# Fitting a minibinder to AroM

The surface that this binder covers on AroM, a protein from Bacillales, runs across several helices and their neighbouring loops. It is largely polar, with glutamines, lysines and acidic side chains interspersed with prolines and leucines.

The target sequence is: MKKIALVTIGQSPRVDMTPEMRPFLGADVEFVEAGALDSLSTEQIKALAPDPDEQTYVSRLRNGDSAKLSKQKLLPHLQAELQKVEKHVSSSIIVCTGHFPTIQHEKPLLFPDKILCHFVQAVIGDGTLGAIVPLEEQIQQLAGKWGELPLVSEAATPYASSDIEGAAAALKQQGATLLVLDCMGYTNAHKQRAQAATGLPVILARSAVARAAAELA

The 89-residue minibinder starts as: MTIEEKFEMAERFFEERGFTVSLGIYPEEDGTPYRLKLRFRDDEYGDSYVEYFSDDVADTEEQFERYLEGMLEDALYEQRQRRARRRRQ

Predicted starting complex, target first:
């Protein structure tokens, strides 16, 4: 029985996510979940809101609401939770498609942003990437995430009712040839809706990361 | 390492690499992470970048240096995002 840590930037457990990842990892894998916000009070979580010069991330809370979080303020909490769980598992996954270069780790750590970026690079060819991101402000904050690739972007939240089809259709109209749903919060249903609306290939972060983790297992 | 040693090392690390550094205590109560505000001296736009660390991220100079290298990588990543944003506007 292999143990894999799931370390979310929000609160654990991610019961909304793990059932969709499990089919790719097999019955022999046990998840050990931790969240950067797990030990924080409501007031402490509010204090993590982004200040100027800080990047905005979004995560679902246990109560179903979402919170806007400063990446920079979040990093020490994410580090602490990884350190607690890492010694009990063979590998770990950060449950976020953000960039986390400060994170120290002793065992293999899967970074979804690197997995997605490399996968896109491998398959995009001469095409244009269409990215769907959770928040409008992230469109500009992530303008350089994909390097020099031709890029068009739209926002549609994964954590409430949103018009994924409209976002995907707009990206197709703007010339996208491949879509990416750039957050671990997007579901298989979101992928299916985007595919149905456009006929384009769609990369879902949650499944791509699960498949990468399965290959390492 | 003491927190004073970590501040001195961080200041030296970033100043040697072309940044001016402002150090501060993040204003949250109880175990608050420490804040670094970084400004690249020759930046065309005068941008600043913020990074945070808690005292428990490193016990040795070697461990803390690796953490500082990560902070530098993060600041440079943010610089690339802002440059890309400006080109697309």
């Amino acid at each position: 029985m292999k143990k894999i840590a799931l370390v979310t930037i929000g609160q654990s457990p991610r019961v909304d996510m793990t059932p969709e990842m499990r089919p790719f990892l097999g019955a022999d894998v046990e998840f050990v979940e931790a969240g950067a916000l797990d030990s924080l009070s409501t007031e402490q979580i509010k204090a993590l809101a982004p200040d100027p010069d800080e990047q905005t991330y979004v995560s679902r809370l246990r109560n179903g609401d979402s919170a806007k979080l400063s990446k920079q303020k979040l990093l020490p909490h994410l580090q602490a939770e990884l350190q607690k769980v890492e010694k009990h598992v063979s590998s770990s996954i950060i449950v976020c498609t953000g960039h986390f270069p400060t994170i120290q780790h002793e065992k293999p750590l899967l970074f979804p942003d690197k997995i997605l970026c490399h996968f896109v690079q491998a398959v995009i060819g001469d095409g244009t990437l269409g990215a769907i991101v959770p928040l409008e402000e992230q469109i500009q904050q992530l303008a350089g995430k994909w390097g020099e690739l031709p890029l068009v972007s739209e926002a549609a939240t994964p954590y409430a009712s949103s018009d994924i089809e409209g976002a995907a259709a707009a990206l197709k109209q703007q010339g996208a040839t491949l879509l990416v749903l750039d957050c671990m919060g997007y579901t298989n249903a979101h992928k299916q809706r985007a595919q149905a609306a456009t006929g384009l290939p769609v990369i879902l972060a949650r499944s791509a990361v699960a498949r990468a983790a399965a290959e390492l297992a | 390492m003491t927190i004073e040693e970590k501040f001195e090392m961080a200041e030296r690390f970033f100043e040697e690499r072309g940044f001016t550094v402002s150090l501060g205590i993040y204003p949250e109560e109880d175990g608050t992470p420490y804040r670094l505000k970084l400004r690249f001296r020759d930046d065309e736009y005068g941008d600043s970048y913020v990074e945070y660390f808690s005292d428990d991220v490193a016990d040795t100079e070697e461990q803390f240096e690796r953490y500082l290298e990560g902070m530098l990588e993060d600041a440079l990543y943010e610089q690339r995002q802002r440059r890309a944003r400006r080109r697309r506007q």

At the outset, the binder meets AroM mainly through its third strand and second helix. All structures and binding effects here come from computation, not experiment. Each mutant is built on the best design so far, called the parent, and its edits carry forward only if it beats that parent.

## 1. What do valine 57 to leucine and alanine 58 to phenylalanine do?

Together they are predicted to be helpful. Neither original loop residue makes lasting contact with AroM. Now Leu57 rests against target Pro76, Gln79 and Ala80, and Phe58 against target Gln79 and Gln104. Binder Gln63 also gains a backbone hydrogen bond with target Gln104. The larger hydrophobic side chains probably bury surface that was out of reach. This mutant becomes the parent.

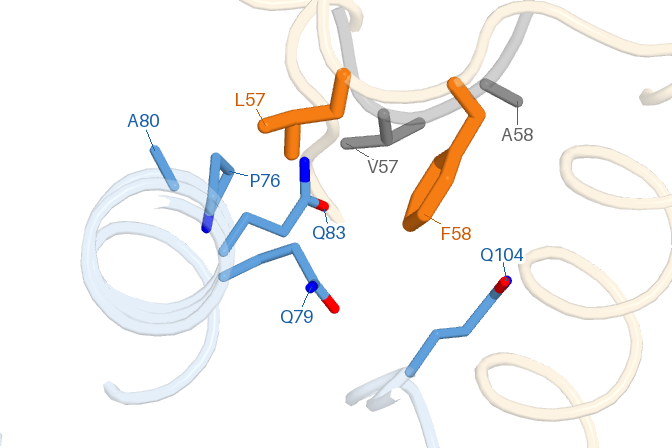
Valine 57 to leucine and alanine 58 to phenylalanine, with old side chains gray, new ones orange, and target Pro76, Gln79 and Gln104 among the blue residues. Here and below, any dashes link polar atoms that lie close in one sampled model; a bond that most other predictions lack is treated as absent in the text.

## 2. How do phenylalanine 40 to leucine and valine 50 to alanine fare?

The mutant comes out ahead in the prediction, and both edits join the parent. Binder position 40, on the second strand, stays off the interface. On the third, Val50 only grazes target Glu54 and Gln72, whereas Ala50 settles against Glu54. Smaller side chains may let the binder reseat: its Pro33 gains target Leu48 and a backbone hydrogen bond with His77, and its Tyr34 meets target Lys73.

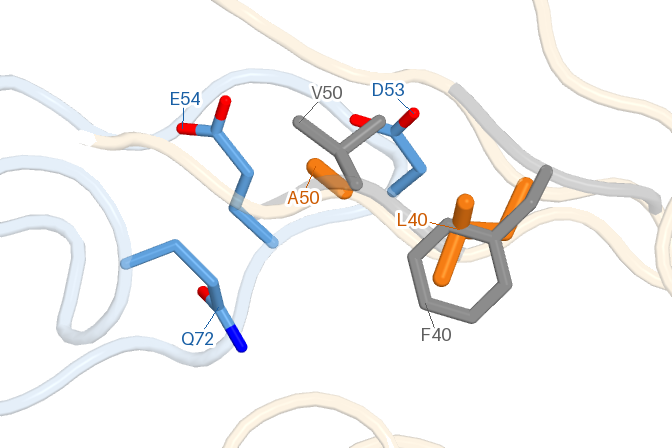
Valine 50 to alanine and phenylalanine 40 to leucine, with target Asp53, Glu54 and Gln72.

## 3. What about tyrosine 34 to phenylalanine and phenylalanine 53 to proline?

This pair is predicted to be very harmful. Without its hydroxyl, binder loop residue 34 leaves target Ala47 and Lys73, and binder Pro33 loses target Leu48 and His77. Pro53 lies closer to target Pro76 than the phenylalanine does, but proline lacks a backbone NH and may distort the third strand. Either edit could be responsible.

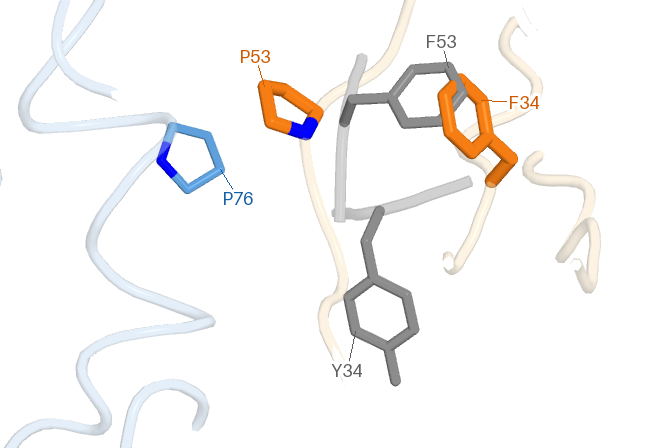
Tyrosine 34 to phenylalanine and phenylalanine 53 to proline, with target Pro76 and the old binder overlaid on the new pose.

## 4. What follows from glutamate 51 to leucine and methionine 71 to alanine?

In the prediction, the mutant comes out behind. Binder strand position 51 has no stable contact either way. On the second helix, Met71 leans on target Thr102, which the short alanine hardly reaches, so lost packing is a plausible cost. Binder Pro33 and Tyr34 lose contacts too.

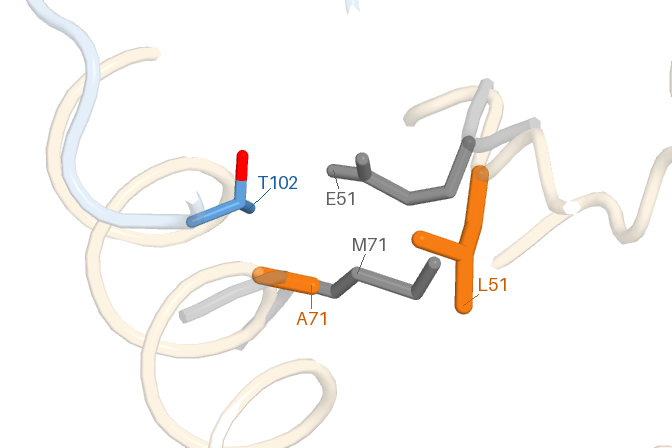
Methionine 71 to alanine and glutamate 51 to leucine, with target Thr102.

## 5. How does the binder take glycine 31 to tyrosine and tyrosine 34 to isoleucine?

These loop edits are predicted to be harmful. Tyr31 covers target Gln44 and Ala47, where glycine only brushes Gln44, but Ile34 gives up target Ala47 and Lys73. Binder Pro33 loosens, and binder Arg39 loses its salt bridge to target Asp53. The new ring apparently cannot repay those losses.

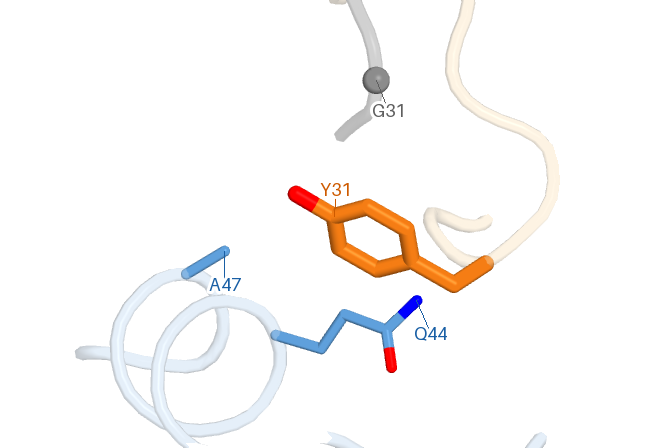
Glycine 31 to tyrosine beside target Gln44 and Ala47, with the old binder overlaid on the new pose.

## 6. Where do alanine 50 to histidine and phenylalanine 58 to asparagine lead?

They leave the mutant behind in the prediction. His50 keeps alanine's contact with target Glu54, adds a hydrogen bond to it and reaches Gln72. However, Asn58 loses target Gln79 and only skims Gln104, while binder Lys37 loses its salt bridges to target Asp51 and Glu54. The lost packing and charge pairing may outweigh the gain.

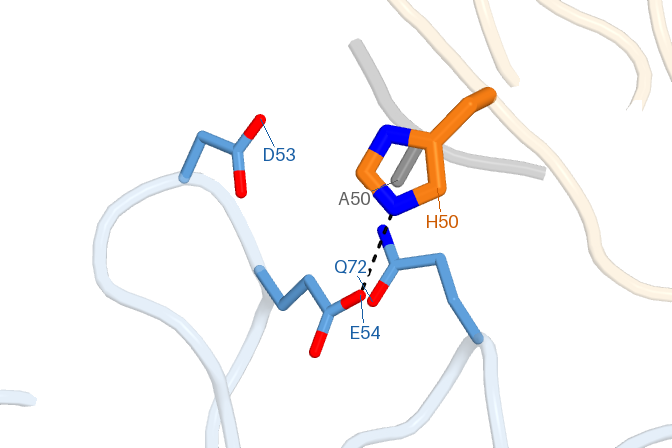
Alanine 50 to histidine, with target Asp53, Glu54 and Gln72.

## 7. What happens with tyrosine 34 to histidine and leucine 57 to isoleucine?

The prediction puts this mutant far behind. Ile57 retains leucine's contacts with target Pro76 and Gln79, but His34 lets go of target Ala47 and Lys73. Binder Pro33 loosens, and binder Glu78 loses its hydrogen bond to target Gln55. The smaller, more polar ring is the likelier culprit, though it is not tested alone.

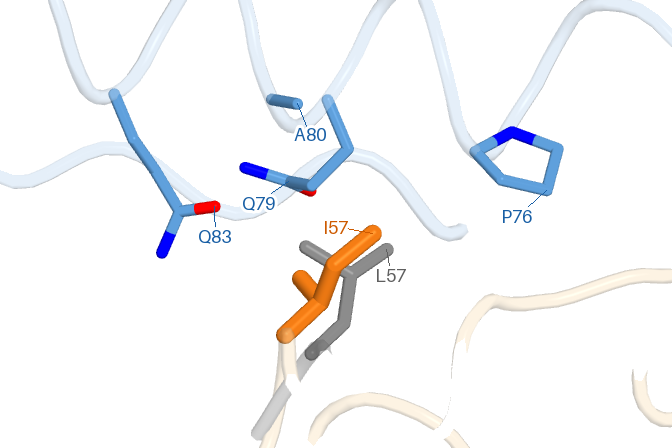
Leucine 57 to isoleucine, with target Pro76, Gln79, Ala80 and Gln83.

## 8. What comes of arginine 66 to valine and glutamate 73 to lysine?

These second-helix edits are predicted to be very harmful. Val66 still touches target Gln104 but cannot supply arginine's hydrogen bond. Lys73, like the glutamate, lies against target Pro101, and binder Pro33 loses its bond with target His77. The charge reversal may matter, since these modest contact changes hardly explain so large a drop.

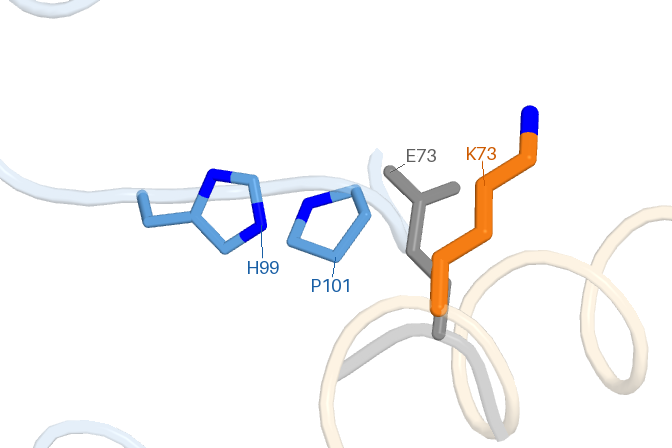
Glutamate 73 to lysine, with target His99 and Pro101.

## 9. How do glycine 70 to asparagine and arginine 88 to asparagine compare?

They come out far behind in the prediction. Along the second helix, Asn70 firms up glycine's faint contact with target Pro101 and Thr102, hydrogen bonding to the Pro101 backbone. Asn88, however, seems too short to replace arginine, which bonds to the target backbone at Ala143 and Leu149 and lies along Leu151. Binder Pro33 and Tyr34 also trade contacts for target Pro76.

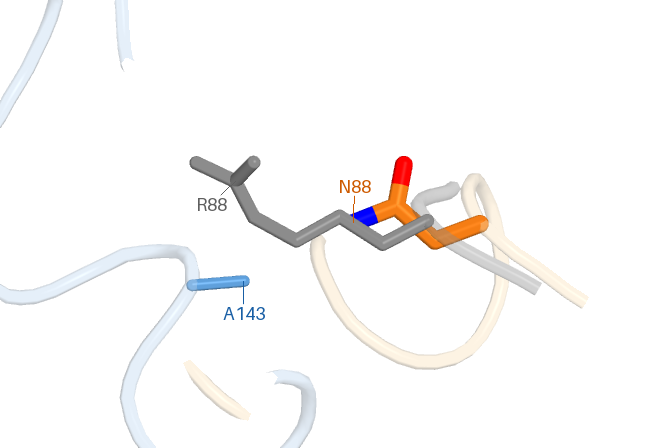
Arginine 88 to asparagine near target Ala143, with the old binder overlaid on the new pose.

## 10. What do proline 33 to alanine and tyrosine 67 to isoleucine change?

The predicted effect is very harmful. Pro33 nestles among target Leu40, Gln44, Ala47 and Leu48, with a backbone hydrogen bond to His77. Alanine keeps none of this, perhaps because proline's ring both fills the patch and stiffens the loop. Binder helix residue 67 also moves from target Thr102 to Gln104, and binder Lys37 loses its salt bridges.

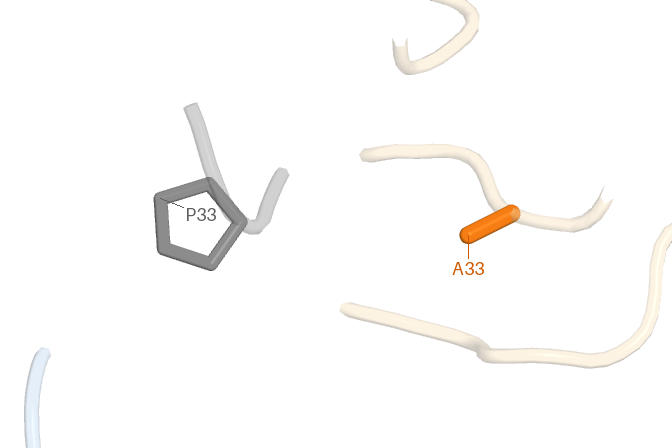
Proline 33 to alanine, with the old binder overlaid on the new pose and no target residue near enough to draw.

## 11. What about phenylalanine 53 to arginine and arginine 88 to isoleucine?

This mutant lands far behind in the prediction. Arg53 makes fuller contact with target Pro76, while Ile88 forfeits the hydrogen bonds to target Ala143 and Leu149 and the contact with Leu151. The whole binder shifts and its Pro33 and Tyr34 lose contacts, making blame hard to assign.

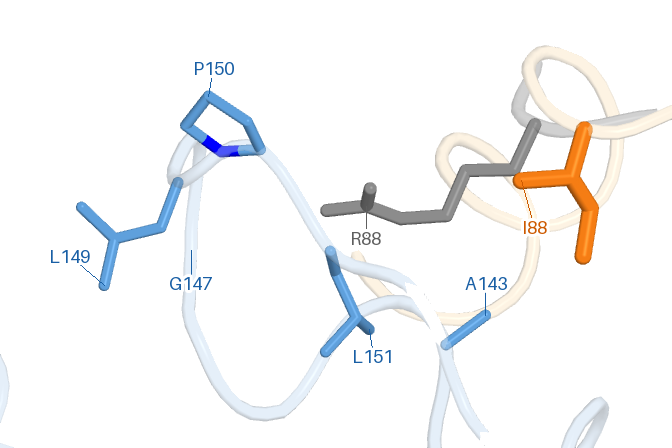
Arginine 88 to isoleucine, with target Ala143, Leu149 and Leu151.

## 12. How do lysine 37 to arginine and arginine 88 to isoleucine fare?

The combination is predicted to be harmful. Arg37 keeps the second strand's positive charge but not lysine's salt bridges to target Asp51 and Glu54, suggesting that geometry matters too. Nearby, binder Arg39 parts from target Asp53. Ile88 again loses arginine's contacts, having no side-chain donor to offer the target backbone.

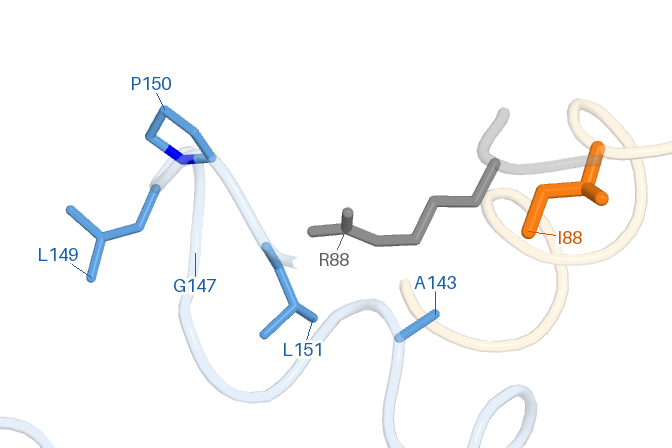
Arginine 88 to isoleucine, with target Ala143, Gly147, Leu149, Pro150 and Leu151.

## 13. What follows from arginine 39 to asparagine and phenylalanine 58 to alanine?

The prediction finds them very harmful. Neutral Asn39 cannot form the second strand's salt bridge to target Asp53, and Ala58 no longer reaches target Gln79 or Gln104. Binder Pro33 and Tyr34 swap contacts for target Pro76, which apparently does not compensate.

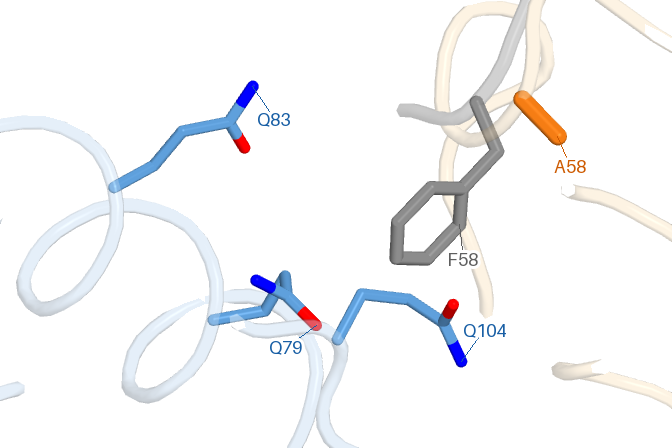
Phenylalanine 58 to alanine, with target Gln79, Gln83 and Gln104.

## 14. Where do glycine 31 to tyrosine and tyrosine 34 to phenylalanine lead?

The mutant comes out behind in the prediction. Tyr31 meets target Glu43, where glycine grazes Gln44. Phe34 keeps target Lys73 and exchanges Ala47 for Leu48. Both rings find partners, but possibly at a cost to the overall fit: binder Pro33 loses its bond with target His77, and binder Met71 leaves target Thr102.

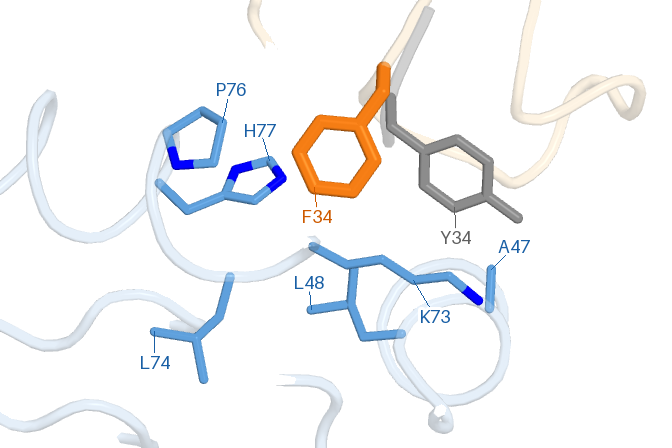
Tyrosine 34 to phenylalanine, with target Ala47, Leu48, Lys73 and His77.

## 15. What happens with leucine 57 to valine and phenylalanine 58 to glycine?

Together they are predicted to be very harmful. Both loop positions disengage, uncovering target Pro76, Gln79 and Gln104, and binder Pro33 and Lys37 lose contacts as well. This mirrors the first mutant and supports the idea that the loop needs bulk to reach AroM.

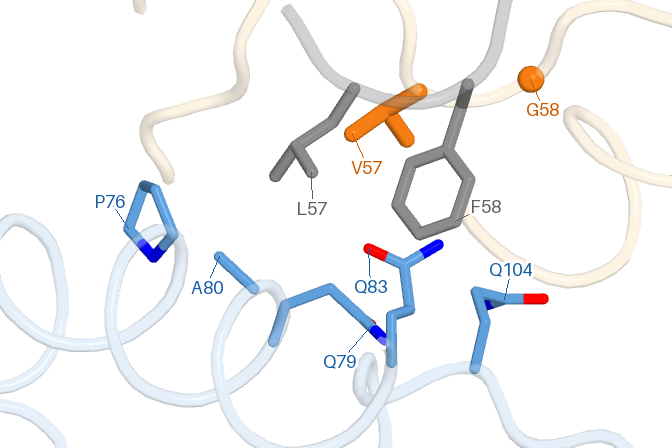
Leucine 57 to valine and phenylalanine 58 to glycine, with target Pro76, Gln79 and Gln104.

## 16. What do leucine 57 to glycine and alanine 84 to glycine do?

They put the mutant far behind in the prediction. Gly57 loses target Pro76 and Gln79, and Gly84 loses target Ala143. Even the binder's unedited Phe58 slips off target Gln79, and its Pro33 loosens. Besides removing contact surface, glycine may make the loop and second helix floppier.

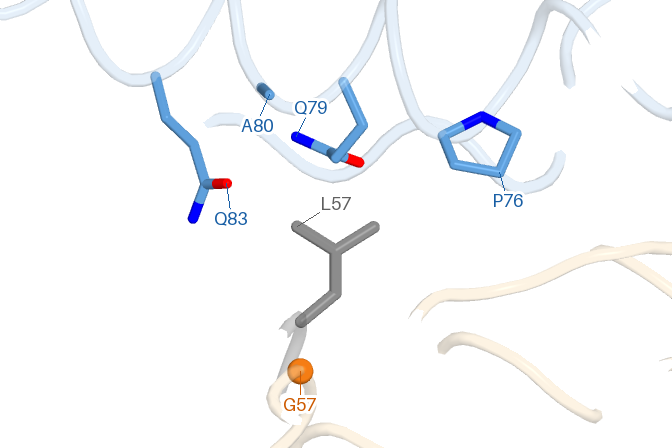
Leucine 57 to glycine, with target Pro76, Gln79, Ala80 and Gln83.

## What AroM wants from a binder

The best design is mutant 2, far ahead of the start in the prediction. It carries phenylalanine 40 to leucine, valine 50 to alanine, valine 57 to leucine and alanine 58 to phenylalanine, and its interface is modelled with confidence.

Its sequence is: MTIEEKFEMAERFFEERGFTVSLGIYPEEDGTPYRLKLRLRDDEYGDSYAEYFSDDLFDTEEQFERYLEGMLEDALYEQRQRRARRRRQ

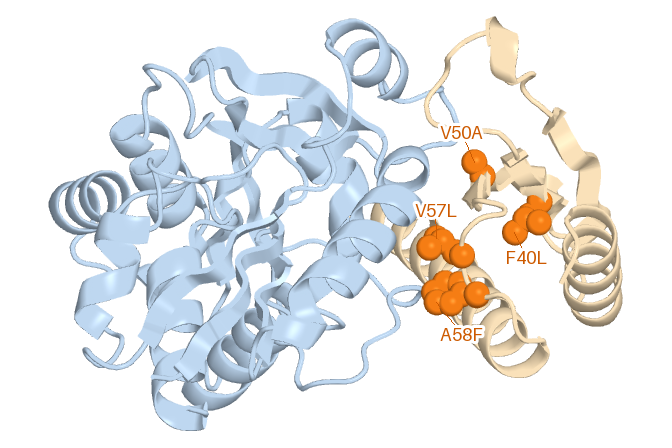
The final complex, with AroM pale blue, the binder pale orange and side chains that differ from the start as orange spheres.

Because the edits come in pairs, preferences at single positions are inferences. In the binder's loops, the predictions favor large hydrophobic residues, Leu57 and Phe58, over target Pro76, Gln79 and Gln104. They also favor a rigid Pro33 and a tyrosine at 34 against target Ala47, Leu48, Lys73 and His77. Most losing mutants disturb that patch, even through distant edits.

On the strands, they favor positive Lys37 and Arg39 facing target Asp51, Asp53 and Glu54, with a small Ala50 nearby. Binder Tyr52, never edited, also hydrogen bonds to target Glu54. Along the second helix, they favor Met71 reaching target Thr102, and long hydrogen bond donors: Arg66 for target Gln104, and Arg88, alongside the unedited Gln81, for the target backbone around Ala143.

The predictions argue against shrinking the loop anchors, removing those charges and donors, or assuming that a similar side chain is interchangeable. A new contact is worth little here if the established ones slip.